# An antibody Fv against a DUF503 protein

## The starting interface

The starting design was an antibody Fv that lay across a helix and a neighbouring strand of a DUF503 domain-containing protein from Myxococcia. All structures and changes in binding described here were computed, not measured.

Target: MIVGACVVELHIEGAQSLKAKRGVIRSIVRRVRNEFNLAVSEIGGQDTWQYAALGLAAAGMDAATVRSVLERAGEFIEELHLARVLSADIEVVDLPHDERPWNPDGEEDEDED

Starting design: VH: QVQLQESGPGLVKPSETLSLTCTVSGGSLNSGISAWGWIRQPPGKGLEWIGSIDSSGSTYYNPSLKSRVTISVDTSKNQFSLKMNSMTAADTAVYYCARIRQFHDFGTRTPRNQYVSYWGQGTLVTVSS VL: QSALTQPPSVSGAPGQRVAISCTGSSALIGAGNNVHWYQQLPRTAPKLLIYGNDIRASGVPDRFSGSQSGTSASLVITGLQPEDEADYFCQSFDSSLNTLVFGTGTKVTVL

Co-folded model of the target and the binder:
Amino acid sequence: MIVGACVVELHIEGAQSLKAKRGVIRSIVRRVRNEFNLAVSEIGGQDTWQYAALGLAAAGMDAATVRSVLERAGEFIEELHLARVLSADIEVVDLPHDERPWNPDGEEDEDED
Amino acid sequence: QVQLQESGPGLVKPSETLSLTCTVSGGSLNSGISAWGWIRQPPGKGLEWIGSIDSSGSTYYNPSLKSRVTISVDTSKNQFSLKMNSMTAADTAVYYCARIRQFHDFGTRTPRNQYVSYWGQGTLVTVSS
Amino acid sequence: QSALTQPPSVSGAPGQRVAISCTGSSALIGAGNNVHWYQQLPRTAPKLLIYGNDIRASGVPDRFSGSQSGTSASLVITGLQPEDEADYFCQSFDSSLNTLVFGTGTKVTVL
């Protein structure tokens, strides 16, 4: 299983209050959720007027595909023109799910004795 | 929508310096997922990347051109520029400015999967005495 | 000196399927490096057609598709139409040299 994560850091230039900034972030999160099959969470900056960090996550079978969907989401957020993307850093890891080495056929055969 | 417009002279004499400017509208030069670059195409030939500058100010140049190319940014005018010294007839080409999407690996900050998301219309630069 | 190689030309009749290959070293294709494709209509600037190996840019018809396997990538046009007559370029990024590398280009002719 391939798992990818993307940390998107945002600058919200027009926010004049914490309430206004949170409204912008809610809109971005909603639109990303509507457009992509991704997990989306605000992971930082909740108490900062003009900064937020979003976490995006995806699973799949192919590293290039998982990376590409996260890149597409970063571009989508930028093109909303609701905030400026400061960074969109991606990590992709392979988590084995069916290669367990334990095998009953691998037990020592004690039939000889 | 983002738009890129090249401006500068269409005719340059041999040995002189080419100076081109790209004006960006409908987007910001300060995006952390964008780099801004120049690509050229000699008449009837393929595409050659000249260089790029990212939001951190880091510049990257085609090794074959690096000694005579400088790319710079003016964020107050939302513009980026190309200077290319010592022009010759071989440098006659259509010059495109470009928005390049770039993403980095987490931790290492290694850039990966850069592509040109938007091209300017191009400007023909002819090098002739 | 990294290079992406494409056939110089391909042709097909309207309605046919054509494929354009793009081959390179493992530093350019595979191992996390995606291939992108641009269409350049006659006397116009190129524009993004496919990115991330197989994602169509906005407004691109679904008769265009991309794929990548090993050190090779492919652009396929099904249902070829006269307006598809253009030059097509693949492109990747060499992360060790921090350079954008364009393919040699393929002219598609509609018969």
């Amino acid at each position: 299983m391939i798992v990818g994560a993307c940390v998107v850091e945002l600058h919200i230039e027009g926010a004049q209050s914490l309430k206004a900034k949170r409204g912008v972030i809610r809109s971005i999160v909603r639109r990303v959720r509507n457009e992509f099959n991704l997990a989306v969470s605000e992971i930082g900056g909740q108490d900062t007027w003009q900064y937020a960090a979003l976490g995006l996550a995806a699973a799949g079978m192919d590293a290039a595909t998982v990376r590409s969907v996260l890149e597409r989401a970063g571009e989508f957020i930028e093109e909303l023109h609701l905030a400026r993307v400061l960074s969109a850093d991606i990590e992709v890891v392979d988590l084995p799910h069916d290669e367990r080495p334990w095998n009953p056929d691998g037990e020592e055969d004690e039939d000889e004795d | 929508q983002v738009q890129l417009q090249e401006s500068g002279p269409g005719l340059v004499k041999p040995s002189e310096t080419l100076s081109l400017t790209c004006t960006v509208s409908g987007g910001s030069l300060n995006s952390g997922i964008s780099a801004w670059g120049w690509i050229r195409q000699p008449p009837g030939k393929g595409l050659e990347w000249i260089g790029s500058i990212d939001s951190s100010g880091s510049t990257y140049y085609n090794p074959s051109l690096k000694s005579r190319v400088t790319i710079s940014v003016d964020t107050s005018k939302n513009q980026f520029s190309l200077k290319m010294n010592s022009m010759t007839a071989a440098d006659t080409a259509v010059y495109y400015c470009a928005r390049i999407r770039q993403f980095h690996d987490f931790g290492t900050r290694t850039p990966r999967n850069q592509y040109v998301s938007y091209w300017g219309q191009g400007t023909l630069v002819t090098v002739s005495s | 000196q990294s290079a992406l190689t494409q056939p110089p030309s391909v042709s097909g009749a309207p309605g046919q399927r054509v494929a354009i290959s793009c081959t390179g070293s493992s530093a350019l294709i595979g191992a996390g490096n995606n291939v992108h494709w641009y269409q350049q209509l006659p006397r116009t600037a190129p524009k993004l057609l496919i990115y991330g190996n197989d994602i169509r840019a906005s407004g691109v018809p679904d008769r265009f598709s991309g794929s990548q396997s090993g050190t090779s990538a492919s652009l396929v046009i099904t249902g070829l139409q006269p307006e598809d007559e253009a030059d097509y370029f693949c492109q990747s990024f060499d992360s060790s040299l921090n350079t954008l590398v364009f393919g040699t280009g393929t002219k598609v002719t509609v018969l």

Numbering runs sequentially along each chain. H: and L: mark the binder's heavy and light chains, and target residues have no prefix.

CDR-H3 made most of the contacts. H:R99 and H:R101 faced the acidic helix around E75 and E79, H:F103 lay between helix and strand, and the backbones of H:H104 and H:F106 hydrogen-bonded to I90. CDR-H1 met the strand at V85, while the light chain touched the helix at S68.

## The CDR1 loops

In the first step, the L:A31P variant was predicted neither to gain nor to lose binding. Neither alanine nor proline made steady contact with the target, and the change was set aside.

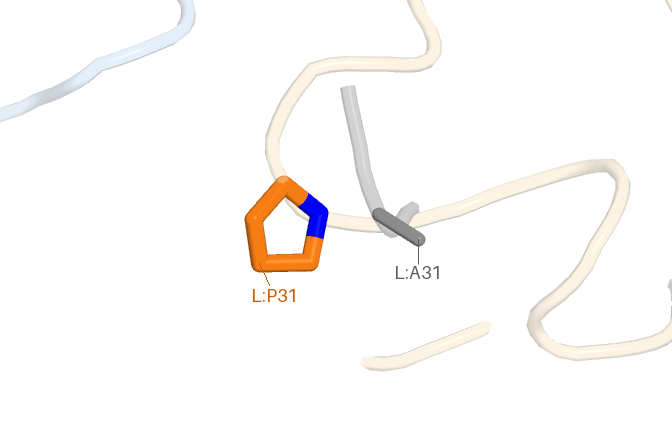
L:A31P, with no target residue near enough to draw; close-ups show the old side chain in gray, the new in orange and target residues in blue. Here and below, any dashes link polar atoms that lie close in one sampled model; only those that persist from model to model count as bonds in the text.

H:N30D was probably neutral too, by prediction, and was not kept. Aspartate still packed against R84 and added a salt bridge, whose benefit may have been offset by the cost of taking water from both charges.

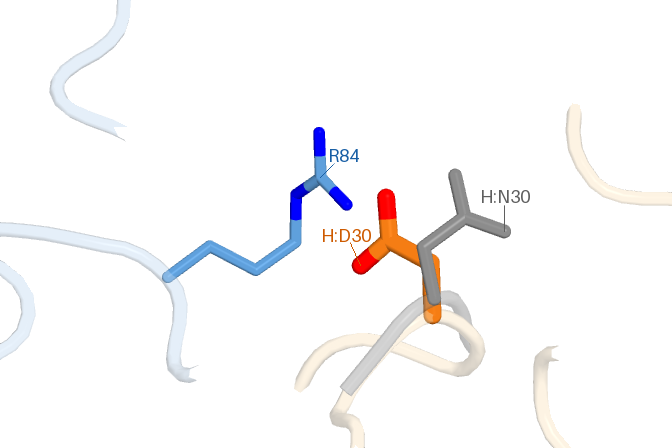
H:N30D beside target R84.

H:G32E was predicted to be highly detrimental to binding. The glycine had hydrogen-bonded to V85, backbone to backbone, whereas the variant could not be placed reliably on the target. So close an approach may leave no room for a side chain.

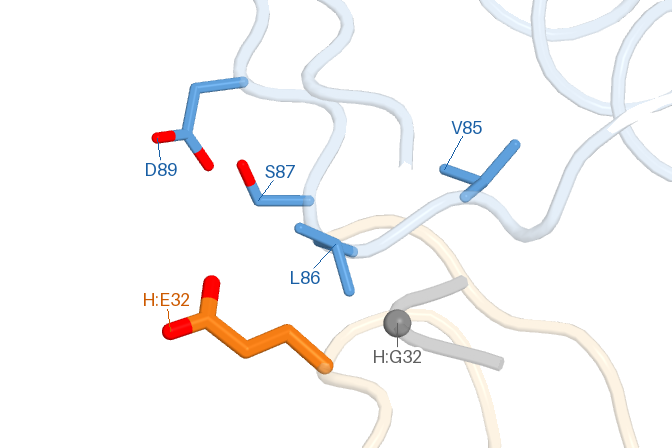
H:G32E with target V85, L86, S87 and D89.

The same substitution in the light chain, L:G32E, brought a predicted gain in affinity and was carried forward. This glycine had made no steady contact, and glutamate reached R67 to form a salt bridge, plausibly exploiting a positive charge on an otherwise largely acidic helix.

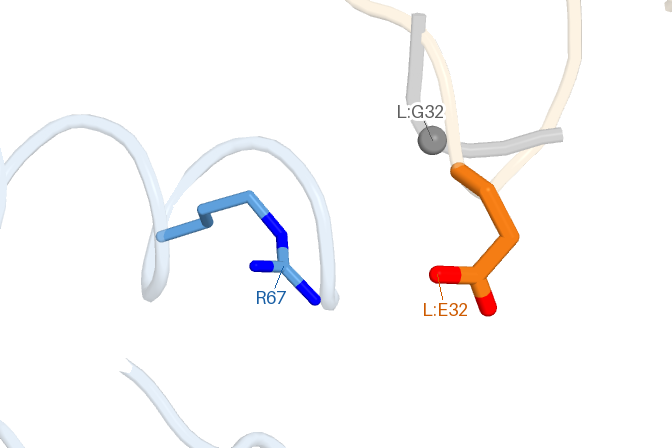
L:G32E beside target R67.

## CDR-H3 between helix and strand

Taken on its own, H:Y115R appeared to favor binding in the model, and it joined the best design so far. The tyrosine's hydrogen bond to E75 gave way to salt bridges with E71 and E75, a natural pairing for arginine. Nearby, H:F103 gained packing on E75 and H:N113 lost its hydrogen bond to E71.

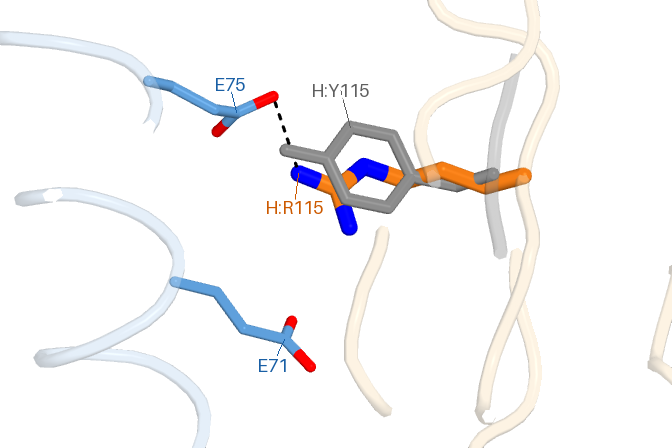
H:Y115R with target E71 and E75.

H:H104Y amounted to a large predicted loss and was rejected. The backbone hydrogen bond to I90 survived, and H:R101 even gained a salt bridge to E78, so the contacts did not explain the result.

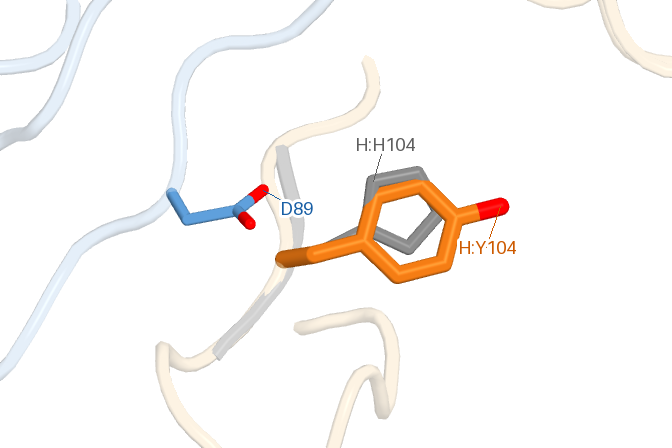
H:H104Y near target D89.

The H:F103L variant was dropped, with far weaker predicted binding. Leucine still packed on E71, A88 and I90 but no longer reached E75, and the return of H:N113's bond to E71 did not compensate. The broad, flat ring presumably filled the space between helix and strand better.

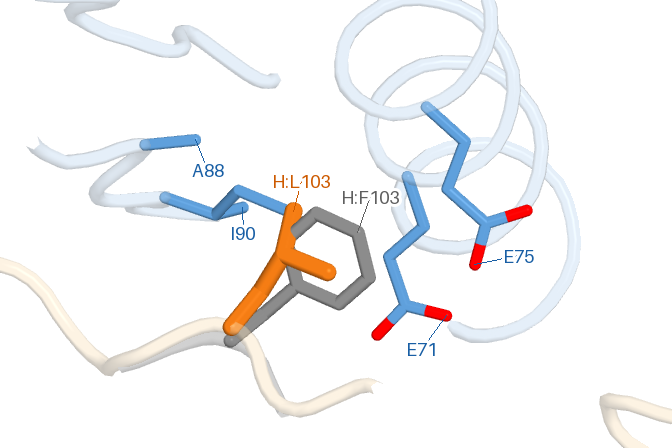
H:F103L among target E71, E75, A88 and I90.

H:F103R was also probably a much worse binder, according to the model. The Fv adopted a different pose, with arginine hydrogen-bonding to the backbone of target R33 and N34 and packing on E35 and N37. Despite the glutamates around it, the original site seemed to want an aromatic ring more than a charge.

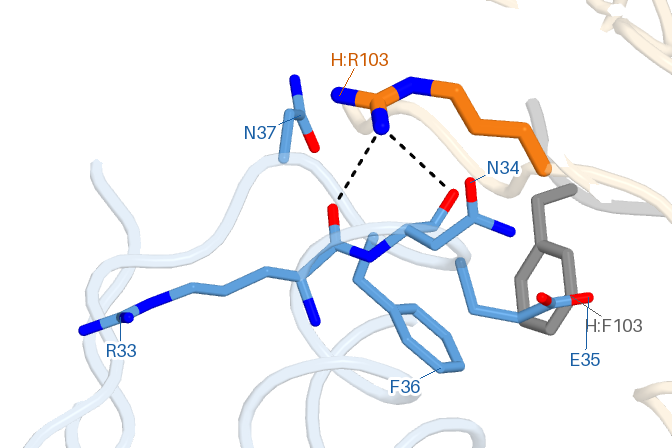
H:F103R with target R33, N34, E35, F36 and N37, the old binder laid onto the new pose.

Together, H:R101Q, H:R109G and H:R112Q were predicted to be severely detrimental, and no dependable pose emerged. H:R101 had formed salt bridges with E75 and E79, and H:R109 with D89, whereas H:R112 had sat near the like-charged R67. Losing the attractions probably outweighed any relief from repulsion, although no single change could be blamed.

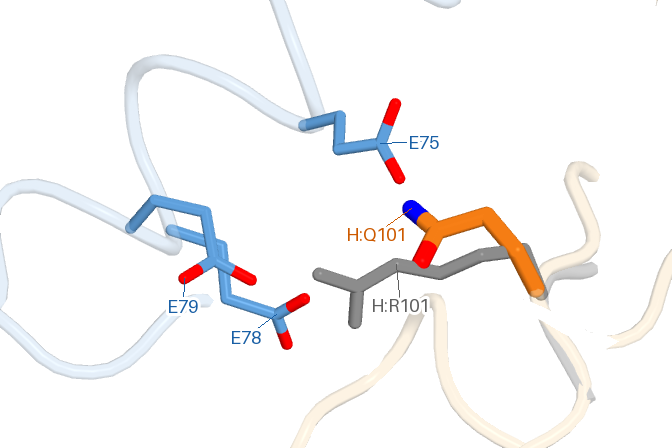
H:R101Q with target E75, E78 and E79.

Pairing H:F106I with H:R112Q gave a predicted loss of affinity, and neither was kept. Isoleucine retained the backbone bond to I90 and packed on A5, D89, I90 and E91, but left V7. Glutamine only grazed R67. Elsewhere, H:R101 gained a salt bridge to E78, H:R109 stopped packing on D89, and H:D105 came near the like-charged E91. Either substitution could have been responsible.

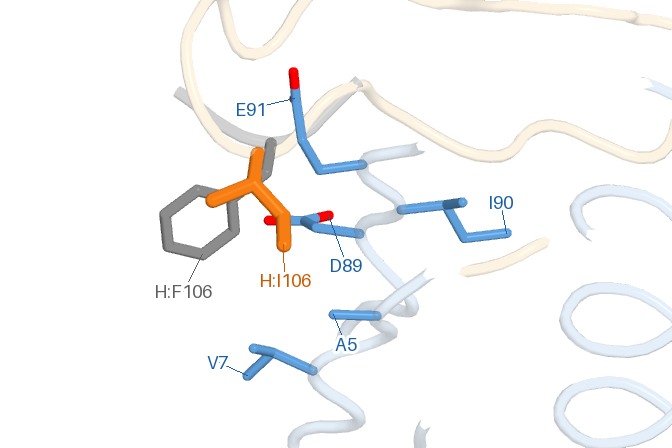
H:F106I with target A5, V7, D89, I90 and E91.

Taken together, H:F103K, H:R115P and L:N34G appeared to disfavor binding strongly, and the model found no convincing pose. They removed the ring between helix and strand, the arginine facing E71 and E75, and a faint contact with A64 and S68. The earlier changes at H:F103 made that position a likely, though not isolated, cause.

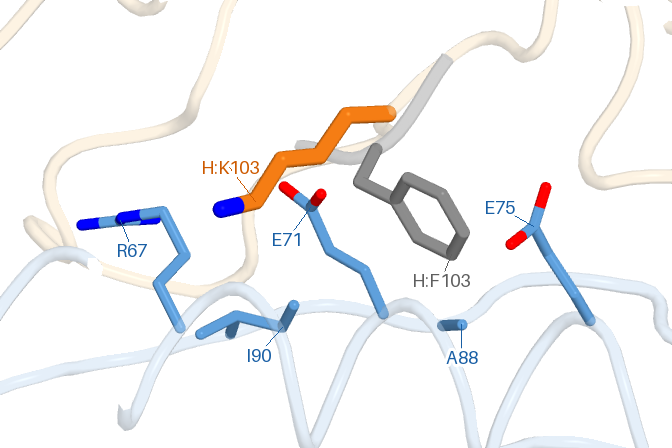
H:F103K with target R67, E71, E75, A88 and I90, the variant laid onto the earlier design's pose.

## CDR-H3 and the surrounding loops

The combination of H:D105E, L:A31P and L:G52N was a predicted gain for binding, and all were carried forward. The longer acid kept the salt bridge to R67, and proline just brushed A64. Where glycine had scarcely met S68, asparagine packed on it and hydrogen-bonded to S68 and E71, as suits an amide that both donates and accepts. H:N113 also regained its bond to E71. The asparagine offered a plausible explanation, but was never tested alone.

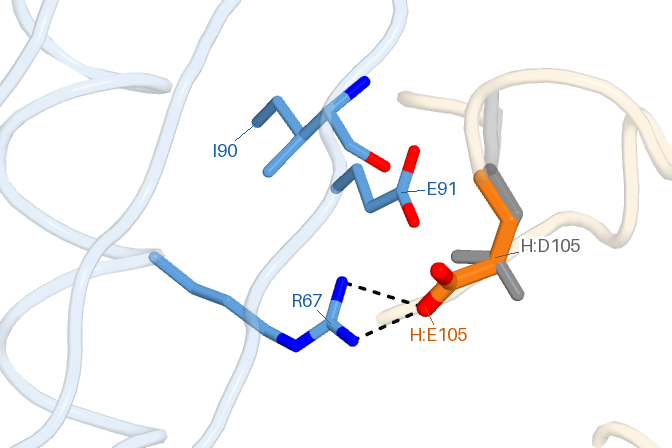
H:D105E with target R67, I90 and E91.

The variant with H:F106L and H:Q114S was predicted to bind better and became the best design so far. Leucine preserved the backbone bond to I90 and the packing on V7 and D89, and added E91. Neither glutamine nor serine at H:114 made steady contact. H:I33 gained packing on A88, while H:N113 lost its bond to E71. Leucine may have fitted the strand more closely, though the two changes were not separated.

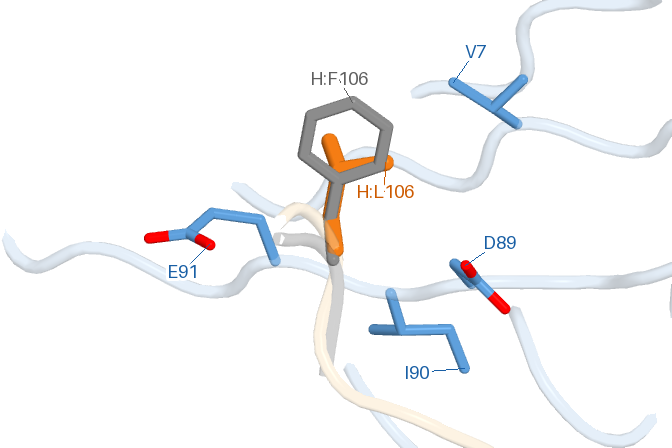
H:F106L with target V7, D89, I90 and E91.

H:E105S probably made a worse binder, by prediction, and was discarded. Serine escaped the like charge of E91 but gave up the salt bridge to R67, making only glancing contact with the strand. H:L106 gained packing on I90, and H:R101 lost its salt bridge to E79. The acid thus seemed worth its unfavorable neighbour.

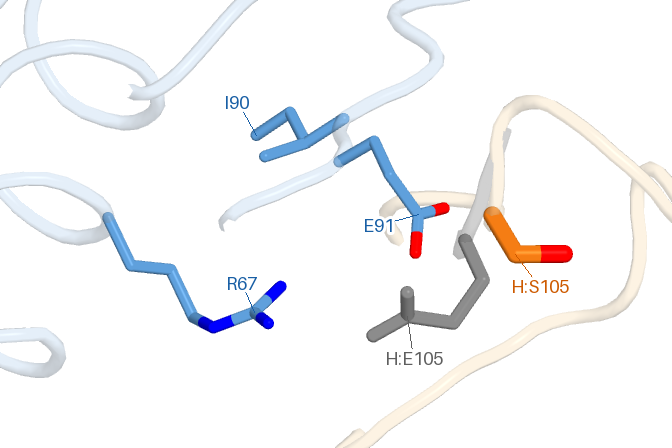
H:E105S with target R67, I90 and E91.

H:I33Q was predicted to be very detrimental and was rejected. Isoleucine had packed on E75, E78 and A88. Glutamine packed on G74, V85 and A88, and hydrogen-bonded to E78 and the G74 backbone. These bonds apparently did not repay the burial of a polar group in place of a hydrophobic one.

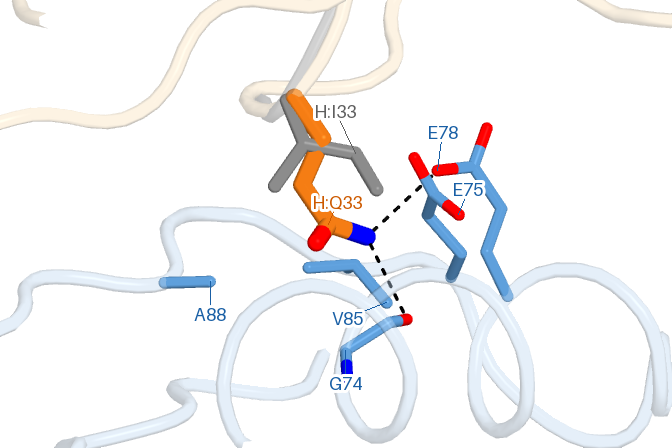
H:I33Q with target G74, E75, E78, V85 and A88.

H:G32I, H:S34G and H:L106P together caused a large predicted loss of affinity, with no trustworthy pose. Isoleucine added bulk where glycine had met V85, and H:S34G removed a slight contact with E78. Proline, lacking a backbone NH, could not donate a hydrogen bond to I90. Both strand contacts may have suffered, but their shares were unknown.

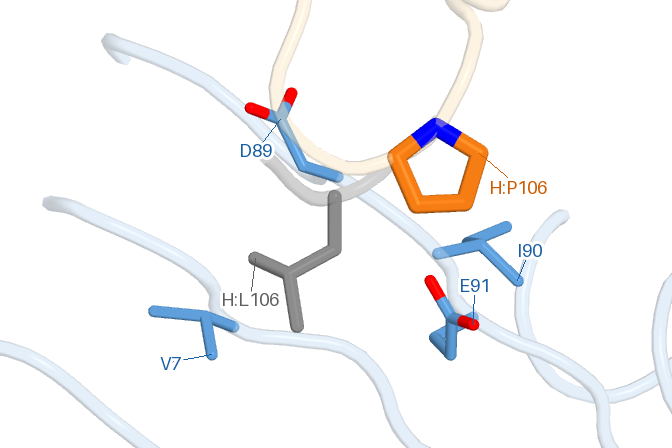
H:L106P with target V7, D89, I90 and E91, the variant laid onto the earlier design's pose.

On its own, the reversion H:R115Y appeared binding-neutral in the model, and arginine stayed. Tyrosine lost the salt bridges to E71 and E75 and hardly touched E75. H:N113 recovered its bond to E71, and H:L106 and H:R112 gained packing, while H:I33 and H:F103 left A88 and H:R101 lost its salt bridge to E78. Arginine's earlier advantage therefore seemed to depend on the surrounding residues.

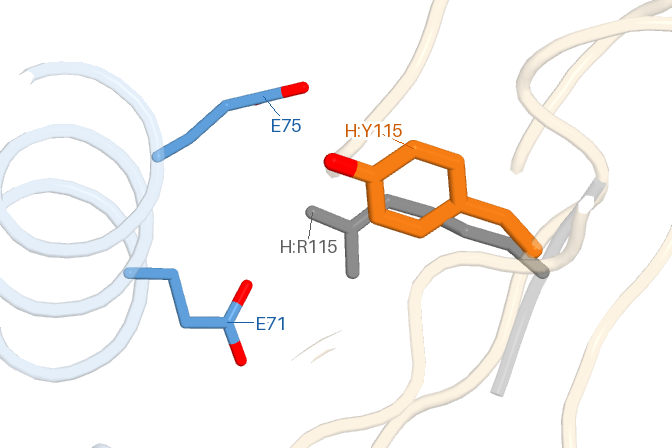
H:R115Y with target E71 and E75.

## The interface as a whole

The best design overall carried H:D105E, H:F106L, H:Q114S, H:Y115R, L:A31P, L:G32E and L:G52N. It was predicted to bind far better than the start, with a confidently modelled interface, although the L:E32 salt bridge was no longer among its contacts.

Final design: VH: QVQLQESGPGLVKPSETLSLTCTVSGGSLNSGISAWGWIRQPPGKGLEWIGSIDSSGSTYYNPSLKSRVTISVDTSKNQFSLKMNSMTAADTAVYYCARIRQFHELGTRTPRNSRVSYWGQGTLVTVSS VL: QSALTQPPSVSGAPGQRVAISCTGSSALIGPENNVHWYQQLPRTAPKLLIYNNDIRASGVPDRFSGSQSGTSASLVITGLQPEDEADYFCQSFDSSLNTLVFGTGTKVTVL

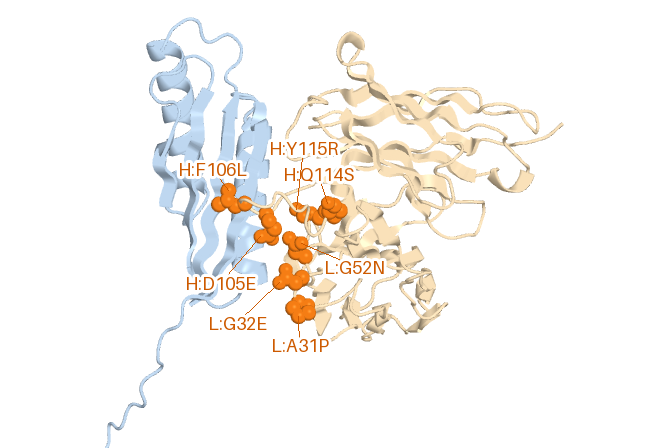
The final complex, with the target in pale blue, the binder in pale orange and side chains that differ from the start as orange spheres.

The predictions favored a hydrophobic centre between helix and strand, with phenylalanine at H:103 and isoleucine at H:33. Along the strand, they favored backbone hydrogen bonds to V85 and I90, with glycine at H:32, histidine at H:104 and probably leucine at H:106.

Around this centre, the favored designs matched the target's charges. Arginines at H:99, H:101 and H:109 faced E75, E78, E79 and D89, and an acid at H:105 faced R67. Glutamate at L:32 and arginine at H:115 helped when introduced, though the latter proved dispensable, and asparagine at L:52 plausibly suited S68 and E71.

The predictions argued against a side chain at H:32, a smaller or charged residue at H:103, glutamine at H:33, tyrosine at H:104, and removing the acid at H:105 or several CDR-H3 arginines at once. An added salt bridge or hydrogen bond did not by itself ensure a predicted gain.